Side-chain changes in a minibinder for an archaeal cob(I)yrinic acid a,c-diamide adenosyltransferase

The target is cob(I)yrinic acid a,c-diamide adenosyltransferase from Archaea.

Target sequence: MTTVHVYTGNGGGKTTAALGVALRSAGWKRKTVFIQFMKGRPTGELKAAKQLAPFLEIKQFGGREFVNLRKPSSADKKRAGKALDYARKALAQKPDLLVLDEANLAAAIGLVGPAEVLALARAAPKKTRIILTGRNAPKEFVAAADFVSEIRDVKRPRAGTKPVKGIEY

Starting binder sequence: MEELMRQLDPDQQRFMRGFMRNLEEAESEEELIEIVKFFADQMLDYADNDNDEIVMQRLASEALERHHRHHHHHQ

Computed backbone of the complex, before any changes:
Amino acid sequence: MTTVHVYTGNGGGKTTAALGVALRSAGWKRKTVFIQFMKGRPTGELKAAKQLAPFLEIKQFGGREFVNLRKPSSADKKRAGKALDYARKALAQKPDLLVLDEANLAAAIGLVGPAEVLALARAAPKKTRIILTGRNAPKEFVAAADFVSEIRDVKRPRAGTKPVKGIEY
Amino acid sequence: MEELMRQLDPDQQRFMRGFMRNLEEAESEEELIEIVKFFADQMLDYADNDNDEIVMQRLASEALERHHRHHHHHQ
């Protein structure tokens, strides 16, 4: 199995950490495929990735609705399945990095099977590094990973503190 | 609640209605906490400006208050 990283925890910065690796990799002309589960609205990273083509590709597979966490819809499961299919096709091109953003939560709530994600990692070329992000990483992911990072909310801002777009979100 | 909802665009409205549905269907405090955490993770990606954020937070607070009263009353 290739090298697998898990970025998990309740604090902000999991997606951003993976984007930092992708950015650094792009600087060395390494190719990243960055797949986002459960996200279906334009983000700053989508815009930035266009300027880094062909070294960073970001593709979203979420819908426009808030996913039902207790009982995910068949439509949301189908979208998550398409995300995995895209990841499998991307691995055939032997990218340097594959990021499955929000895959941890997607697996935790049953949008995809943990075994399906791990089977994808086992099938990956040895050169392709994998990052799995999101809160509530399944135990199977943590056990299989070579690196596990947990981001925690150590301190939250006072009420009324205003987040800045592109920085805090 | 409908007045606040109309201040949001259609994608934002779908997002908020989905959050509210999650809350209505929650069967435990643990599920409620996870729904709120997921909302907090995603909400700011849907806010295009300060007004959107304020409206979404007000809608979320109203939905949580309604769930709290309903859950306590029927438990």

Every structure and every shift in binding described here comes from prediction, not experiment.

1. The binder receives G18S and D48N. Gly18, in helix 2, grazes the target's Phe66, while Asp48, in a loop, forms a salt bridge with the target's Arg41. The calculation disfavors the pair, and the starting design stays. No reliable complex emerges. Asparagine gives up the charge that pairs with arginine, and serine may crowd Phe66, but either could be responsible.

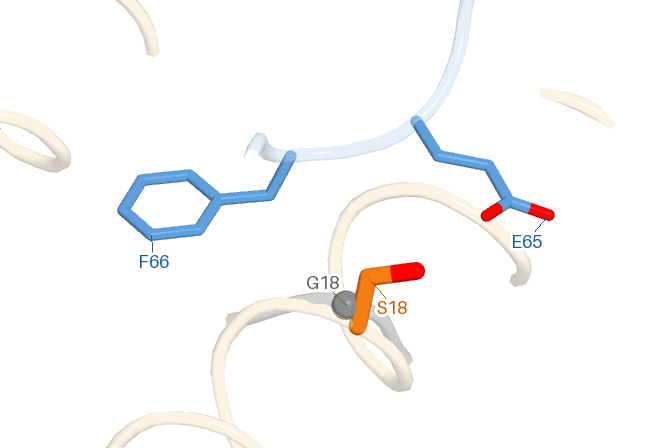
G18S near the target's Glu65 and Phe66, with old side chains gray, new ones orange and target residues blue in all close-ups. Dashes in these pictures mark polar contacts in a single prediction; the description keeps to bonds found in a majority of the models.

2. N22L and E25L alter helix 2. Asn22 rests against the target's Phe66 and Asn68 and hydrogen-bonds to the backbone of Val67 and Leu69, while the binder's Glu25 hydrogen-bonds to Asn68. The changes are predicted to be severely damaging and are dropped. The binder's placement becomes uncertain, probably because leucine side chains cannot supply the hydrogen bonds to this target loop.

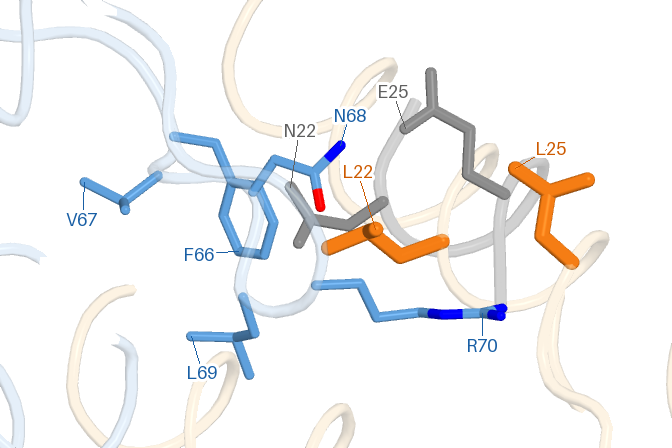
N22L and E25L beside the target's Phe66 through Arg70.

3. F38V and Q42H fall in helix 3. Phe38 lies against the target's Met38, Phe66, Leu69 and Leu105, and Gln42 only brushes its Met38 and Lys39. The pair is computed to be favorable and is carried forward. Val38 keeps the hydrophobic contacts except Met38, and His42 hydrogen-bonds to the target's Glu102. The smaller valine may let the helix settle better, although the new bond could equally explain the gain.

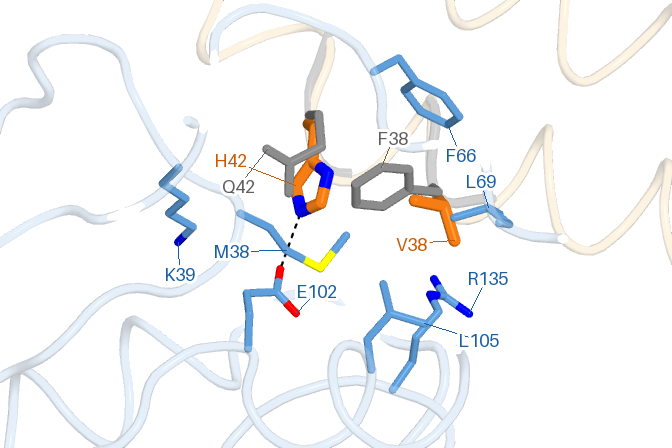
F38V and Q42H among the target's Met38, Lys39, Phe66, Leu69, Glu102 and Leu105.

4. V38E replaces the valine that meets the target's Phe66, Leu69 and Leu105. The calculation strongly disfavors it, so valine remains. No dependable binding arrangement is found. The likely cost is that of stripping water from a carboxylate and burying it among nonpolar side chains.

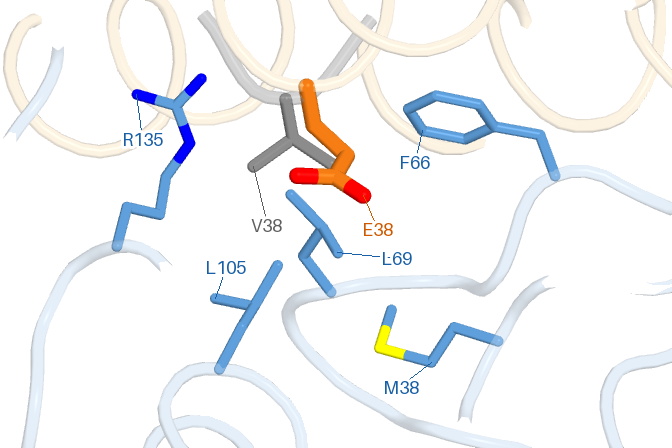
V38E with the target's Met38, Phe66, Leu69, Leu105 and Arg135.

5. G18V accompanies E31Y. Gly18 skims the target's Phe66, and Glu31, in helix 3, forms a salt bridge with its Arg70. The combination is computed to be unfavorable and is set aside. Val18 now touches the target's Glu65 and Phe66, while Tyr31 lies along Leu69 and Arg70 and hydrogen-bonds to the latter's backbone. However, the salt bridge disappears, as do the bonds from the binder's Asn22 to the target backbone and from Glu25 to Asn68. The added bulk may displace a well-matched polar network.

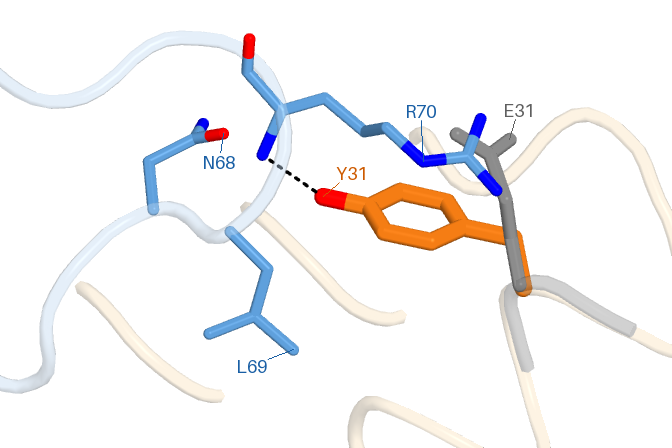
E31Y next to the target's Asn68, Leu69 and Arg70.

6. R14L removes a helix 2 arginine that leans on the target's Glu65 and sits near the like-charged Arg64. The change is predicted to be tolerated, without benefit, and is not kept. Leu14 makes only glancing contact with Glu65 and Phe66. Relief of repulsion may offset the weaker contact.

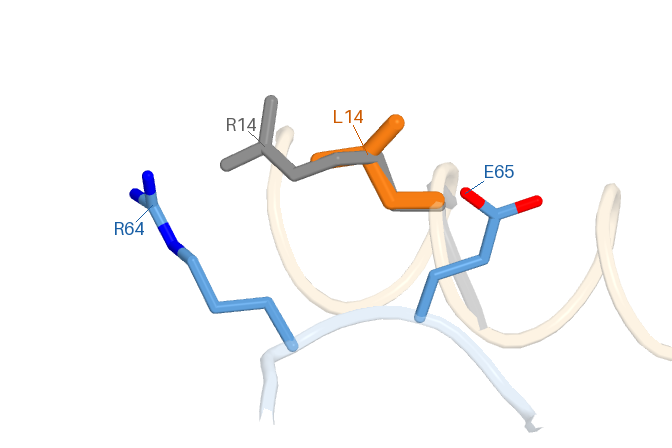
R14L near the target's Arg64 and Glu65.

7. E34L replaces a helix 3 glutamate that hydrogen-bonds to the target's Asn136. Predicted to be advantageous, it joins the best design so far. Leu34 nestles against the target's Leu69 and Leu105, and the binder's Ile35 regains contact with Phe66. Extending the hydrophobic patch around Val38 apparently outweighs the loss of several polar contacts, including the bond from His42 to the target's Glu102.

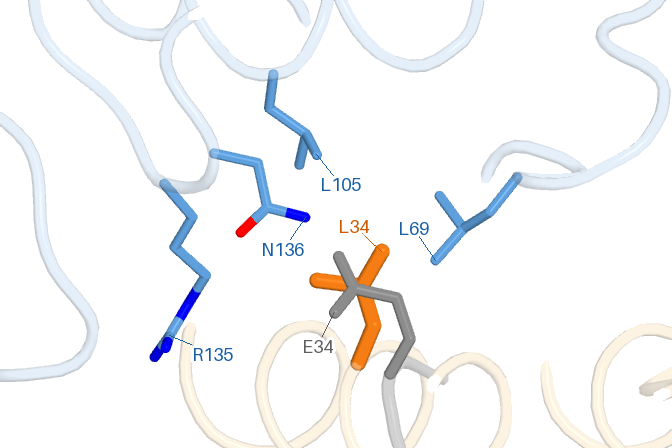
E34L with the target's Leu69, Leu105, Arg135 and Asn136.

8. H42I and Y46D both lie in helix 3. His42 now rests on the target's Lys39, while Tyr46 contacts its Arg41 and Arg64 and hydrogen-bonds to the Arg64 backbone. The pair is computed to be highly unfavorable and is discarded. Ile42 meets the target's Met38, and Asp46 gains a salt bridge with Arg41. Yet the binder's Leu34, Ile35 and Leu44 lose their contacts with Leu105, Phe66 and Pro163, respectively, suggesting that the helix sits less well as a whole.

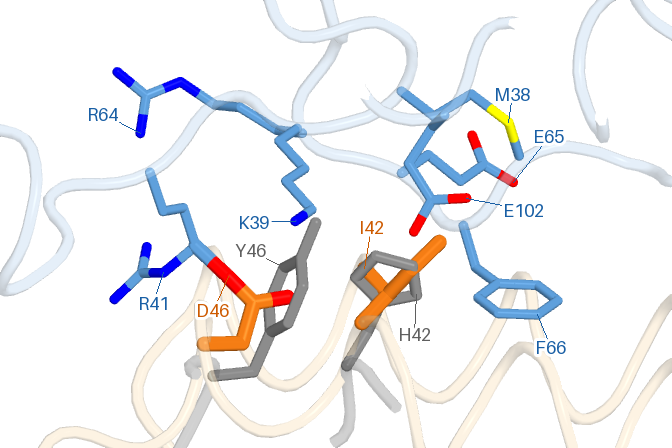
H42I and Y46D near the target's Met38, Lys39, Arg41, Arg64 and Glu102.

9. K37S is combined with D50W. Lys37, in helix 3, touches the target's Asn10 and the like-charged Arg135, and Asp50, in helix 4, pairs with its Lys162. Predicted binding hardly moves, and neither change is adopted. Ser37 still meets Arg135, and Trp50 lies against Lys162 and Pro163. Reduced repulsion and new packing may be canceled by the loss of the salt bridge and of Leu34's contact with the target's Leu105.

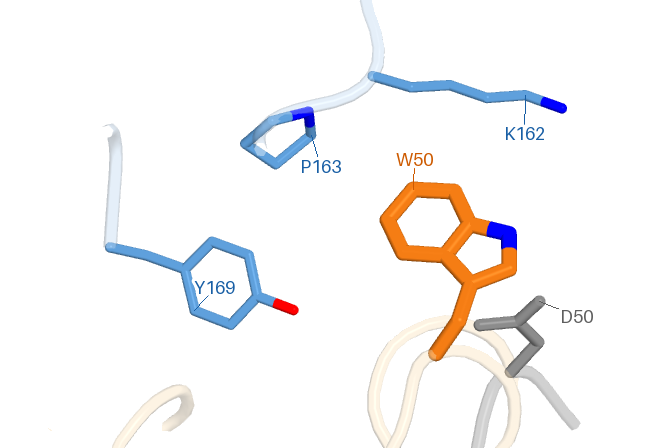
D50W beside the target's Lys162, Pro163 and Tyr169.

10. K37Q and Y46H replace the lysine beside the target's Asn10 and Arg135 and the tyrosine against its Arg41 and Arg64. The calculation favors the pair, and both are retained. Gln37 hydrogen-bonds to Arg135, while His46 keeps contact with Arg41 only. Glutamine plausibly helps by turning repulsion into a bond that the shorter serine does not make, but its contribution cannot be separated from that of histidine.

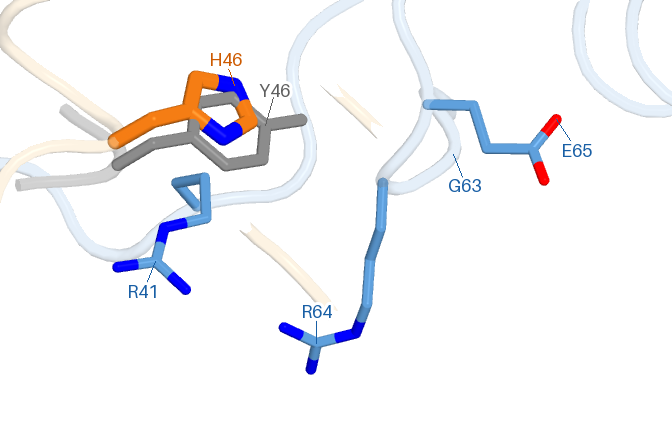
Y46H with the target's Arg41, Gly63, Arg64 and Glu65.

11. I33E alters a helix 3 residue with no lasting contact with the target. It is computed to be neutral, and isoleucine stays. Glu33 finds no partner either, which probably explains why such a different side chain matters so little.

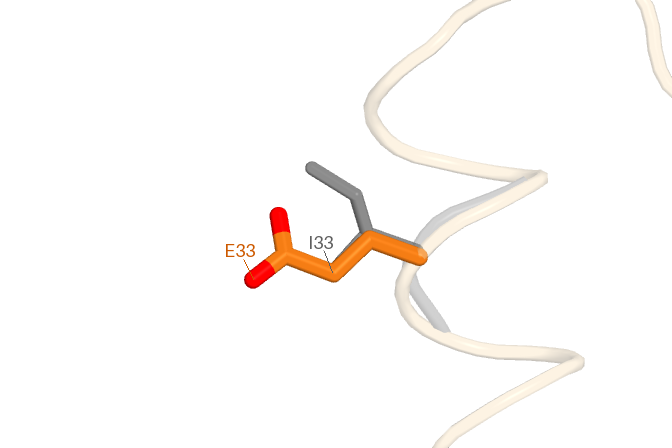
I33E, with no target residue near enough to be drawn.

12. D11E and R21Q are made in helix 2. Asp11 forms a salt bridge with the target's Arg64, whereas Arg21 has no stable partner. The pair is predicted to be tolerated but no better, and is left out. The longer Glu11 reaches both Arg41 and Arg64, and Gln21 stays unengaged. The binder's Arg14 gains a salt bridge with the target's Glu65, while Val38 loses touch with Leu105, so the effects may balance.

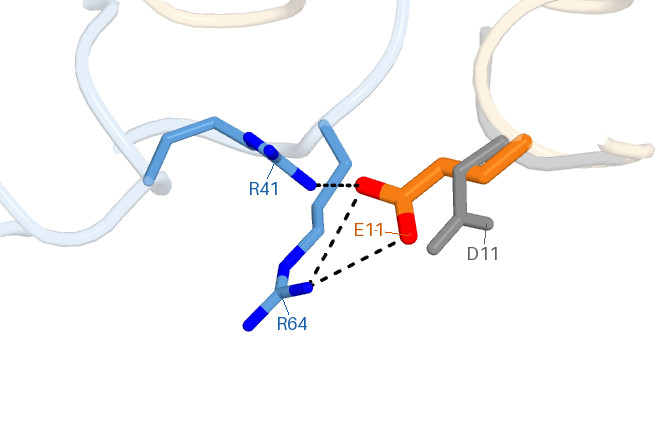
D11E with the target's Arg41 and Arg64.

13. L34Q exchanges the leucine that contacts the target's Leu69 and Leu105. This is predicted to be damaging, and leucine is kept. Gln34 still meets Leu69 but not Leu105. Like the original glutamate, a polar side chain seems poorly matched to this nonpolar surface.

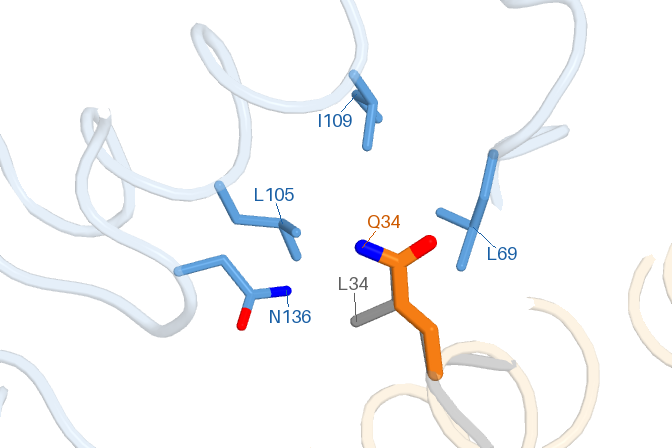
L34Q near the target's Leu69, Leu105, Ile109 and Asn136.

14. L34V comes with I35L. Leu34 sits against the target's Leu69 and Leu105, and its neighbor Ile35 lightly touches Phe66 and Leu69. The pair is heavily disfavored by the calculation and is not taken up. Leu35 makes fuller contact with Phe66 and Leu69, but Val34 only grazes Leu69 and Asn136. Valine is probably too short to reach Leu105, though Leu35 may share the blame.

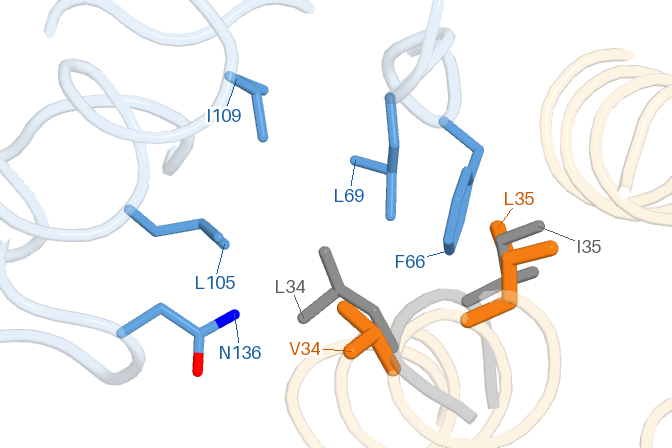
L34V and I35L among the target's Phe66, Leu69, Leu105, Ile109 and Asn136.

15. D11E is paired with E62L. Asp11 bridges to the target's Arg64, and Glu62, in helix 4, has no persistent target contact. The computed result is essentially level with the best design so far, which stands. Glu11 again engages Arg41 and Arg64, and the binder's Arg14 pairs with Glu65. Leu62 remains uninvolved and presumably contributes little.

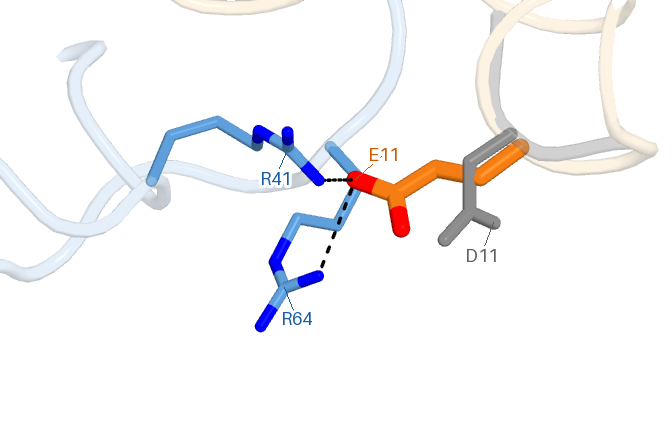
D11E beside the target's Arg41 and Arg64.

16. D11E alone lengthens the side chain that pairs with the target's Arg64. It is predicted to make no real difference, so aspartate stays. The extra salt bridges, Glu11 to the target's Arg41 and Arg14 to its Glu65, appear once more. Such pairs may gain little because water already stabilizes the separated charges.

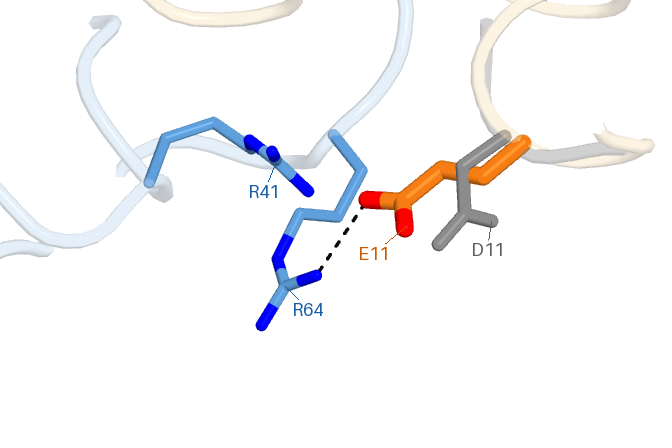
D11E and the target's Arg41 and Arg64.

The best design overall is that of trial 10, carrying E34L, K37Q, F38V, Q42H and Y46H, all in helix 3. It is predicted to bind far better than the starting design, and its interface is modelled with confidence.

Final binder sequence: MEELMRQLDPDQQRFMRGFMRNLEEAESEEELILIVQVFADHMLDHADNDNDEIVMQRLASEALERHHRHHHHHQ

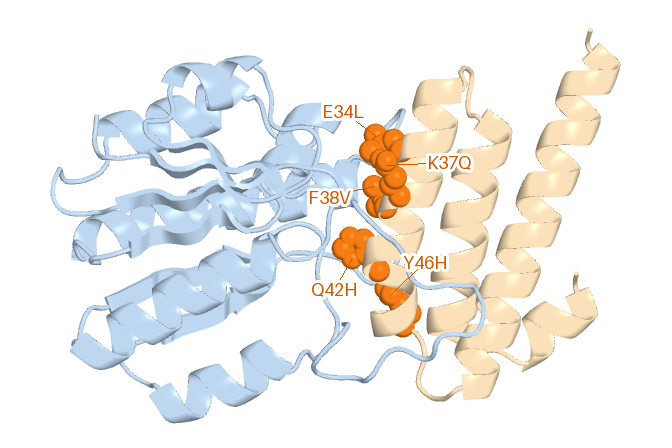
The final complex, with the target pale blue, the binder pale orange and side chains that differ from the start shown as orange spheres.

Against this target, the predictions favor a hydrophobic center. The binder's Phe15, Phe19 and Phe39 gather around the target's Phe66, while Leu34 and Val38 cover its Leu69 and Leu105. Position 34 does best with a nonpolar side chain of leucine's reach, and position 38 accepts a compact nonpolar one. Polar residues at 34 and a negative charge at 38 are best avoided.

Around this center, the favored design keeps Asn22 and Glu25 hydrogen-bonded to the target loop from Val67 to Leu69, with glycine at 18. A neutral amide at 37 bonds to the target's Arg135, histidines at 42 and 46 meet its Lys39 and Arg41, and Leu44 rests on its Pro163 and Tyr169. Acidic binder residues match the basic rim: Asp11 with Arg64, Glu27 and Glu31 with Arg70, Asp41 with Arg135, Asp48 with Arg41, and Asp50 with Lys162. The predictions favor preserving this polar network over trading it for bulk, and they show no reward for extra salt bridges around position 11 or for the changes tried away from the interface.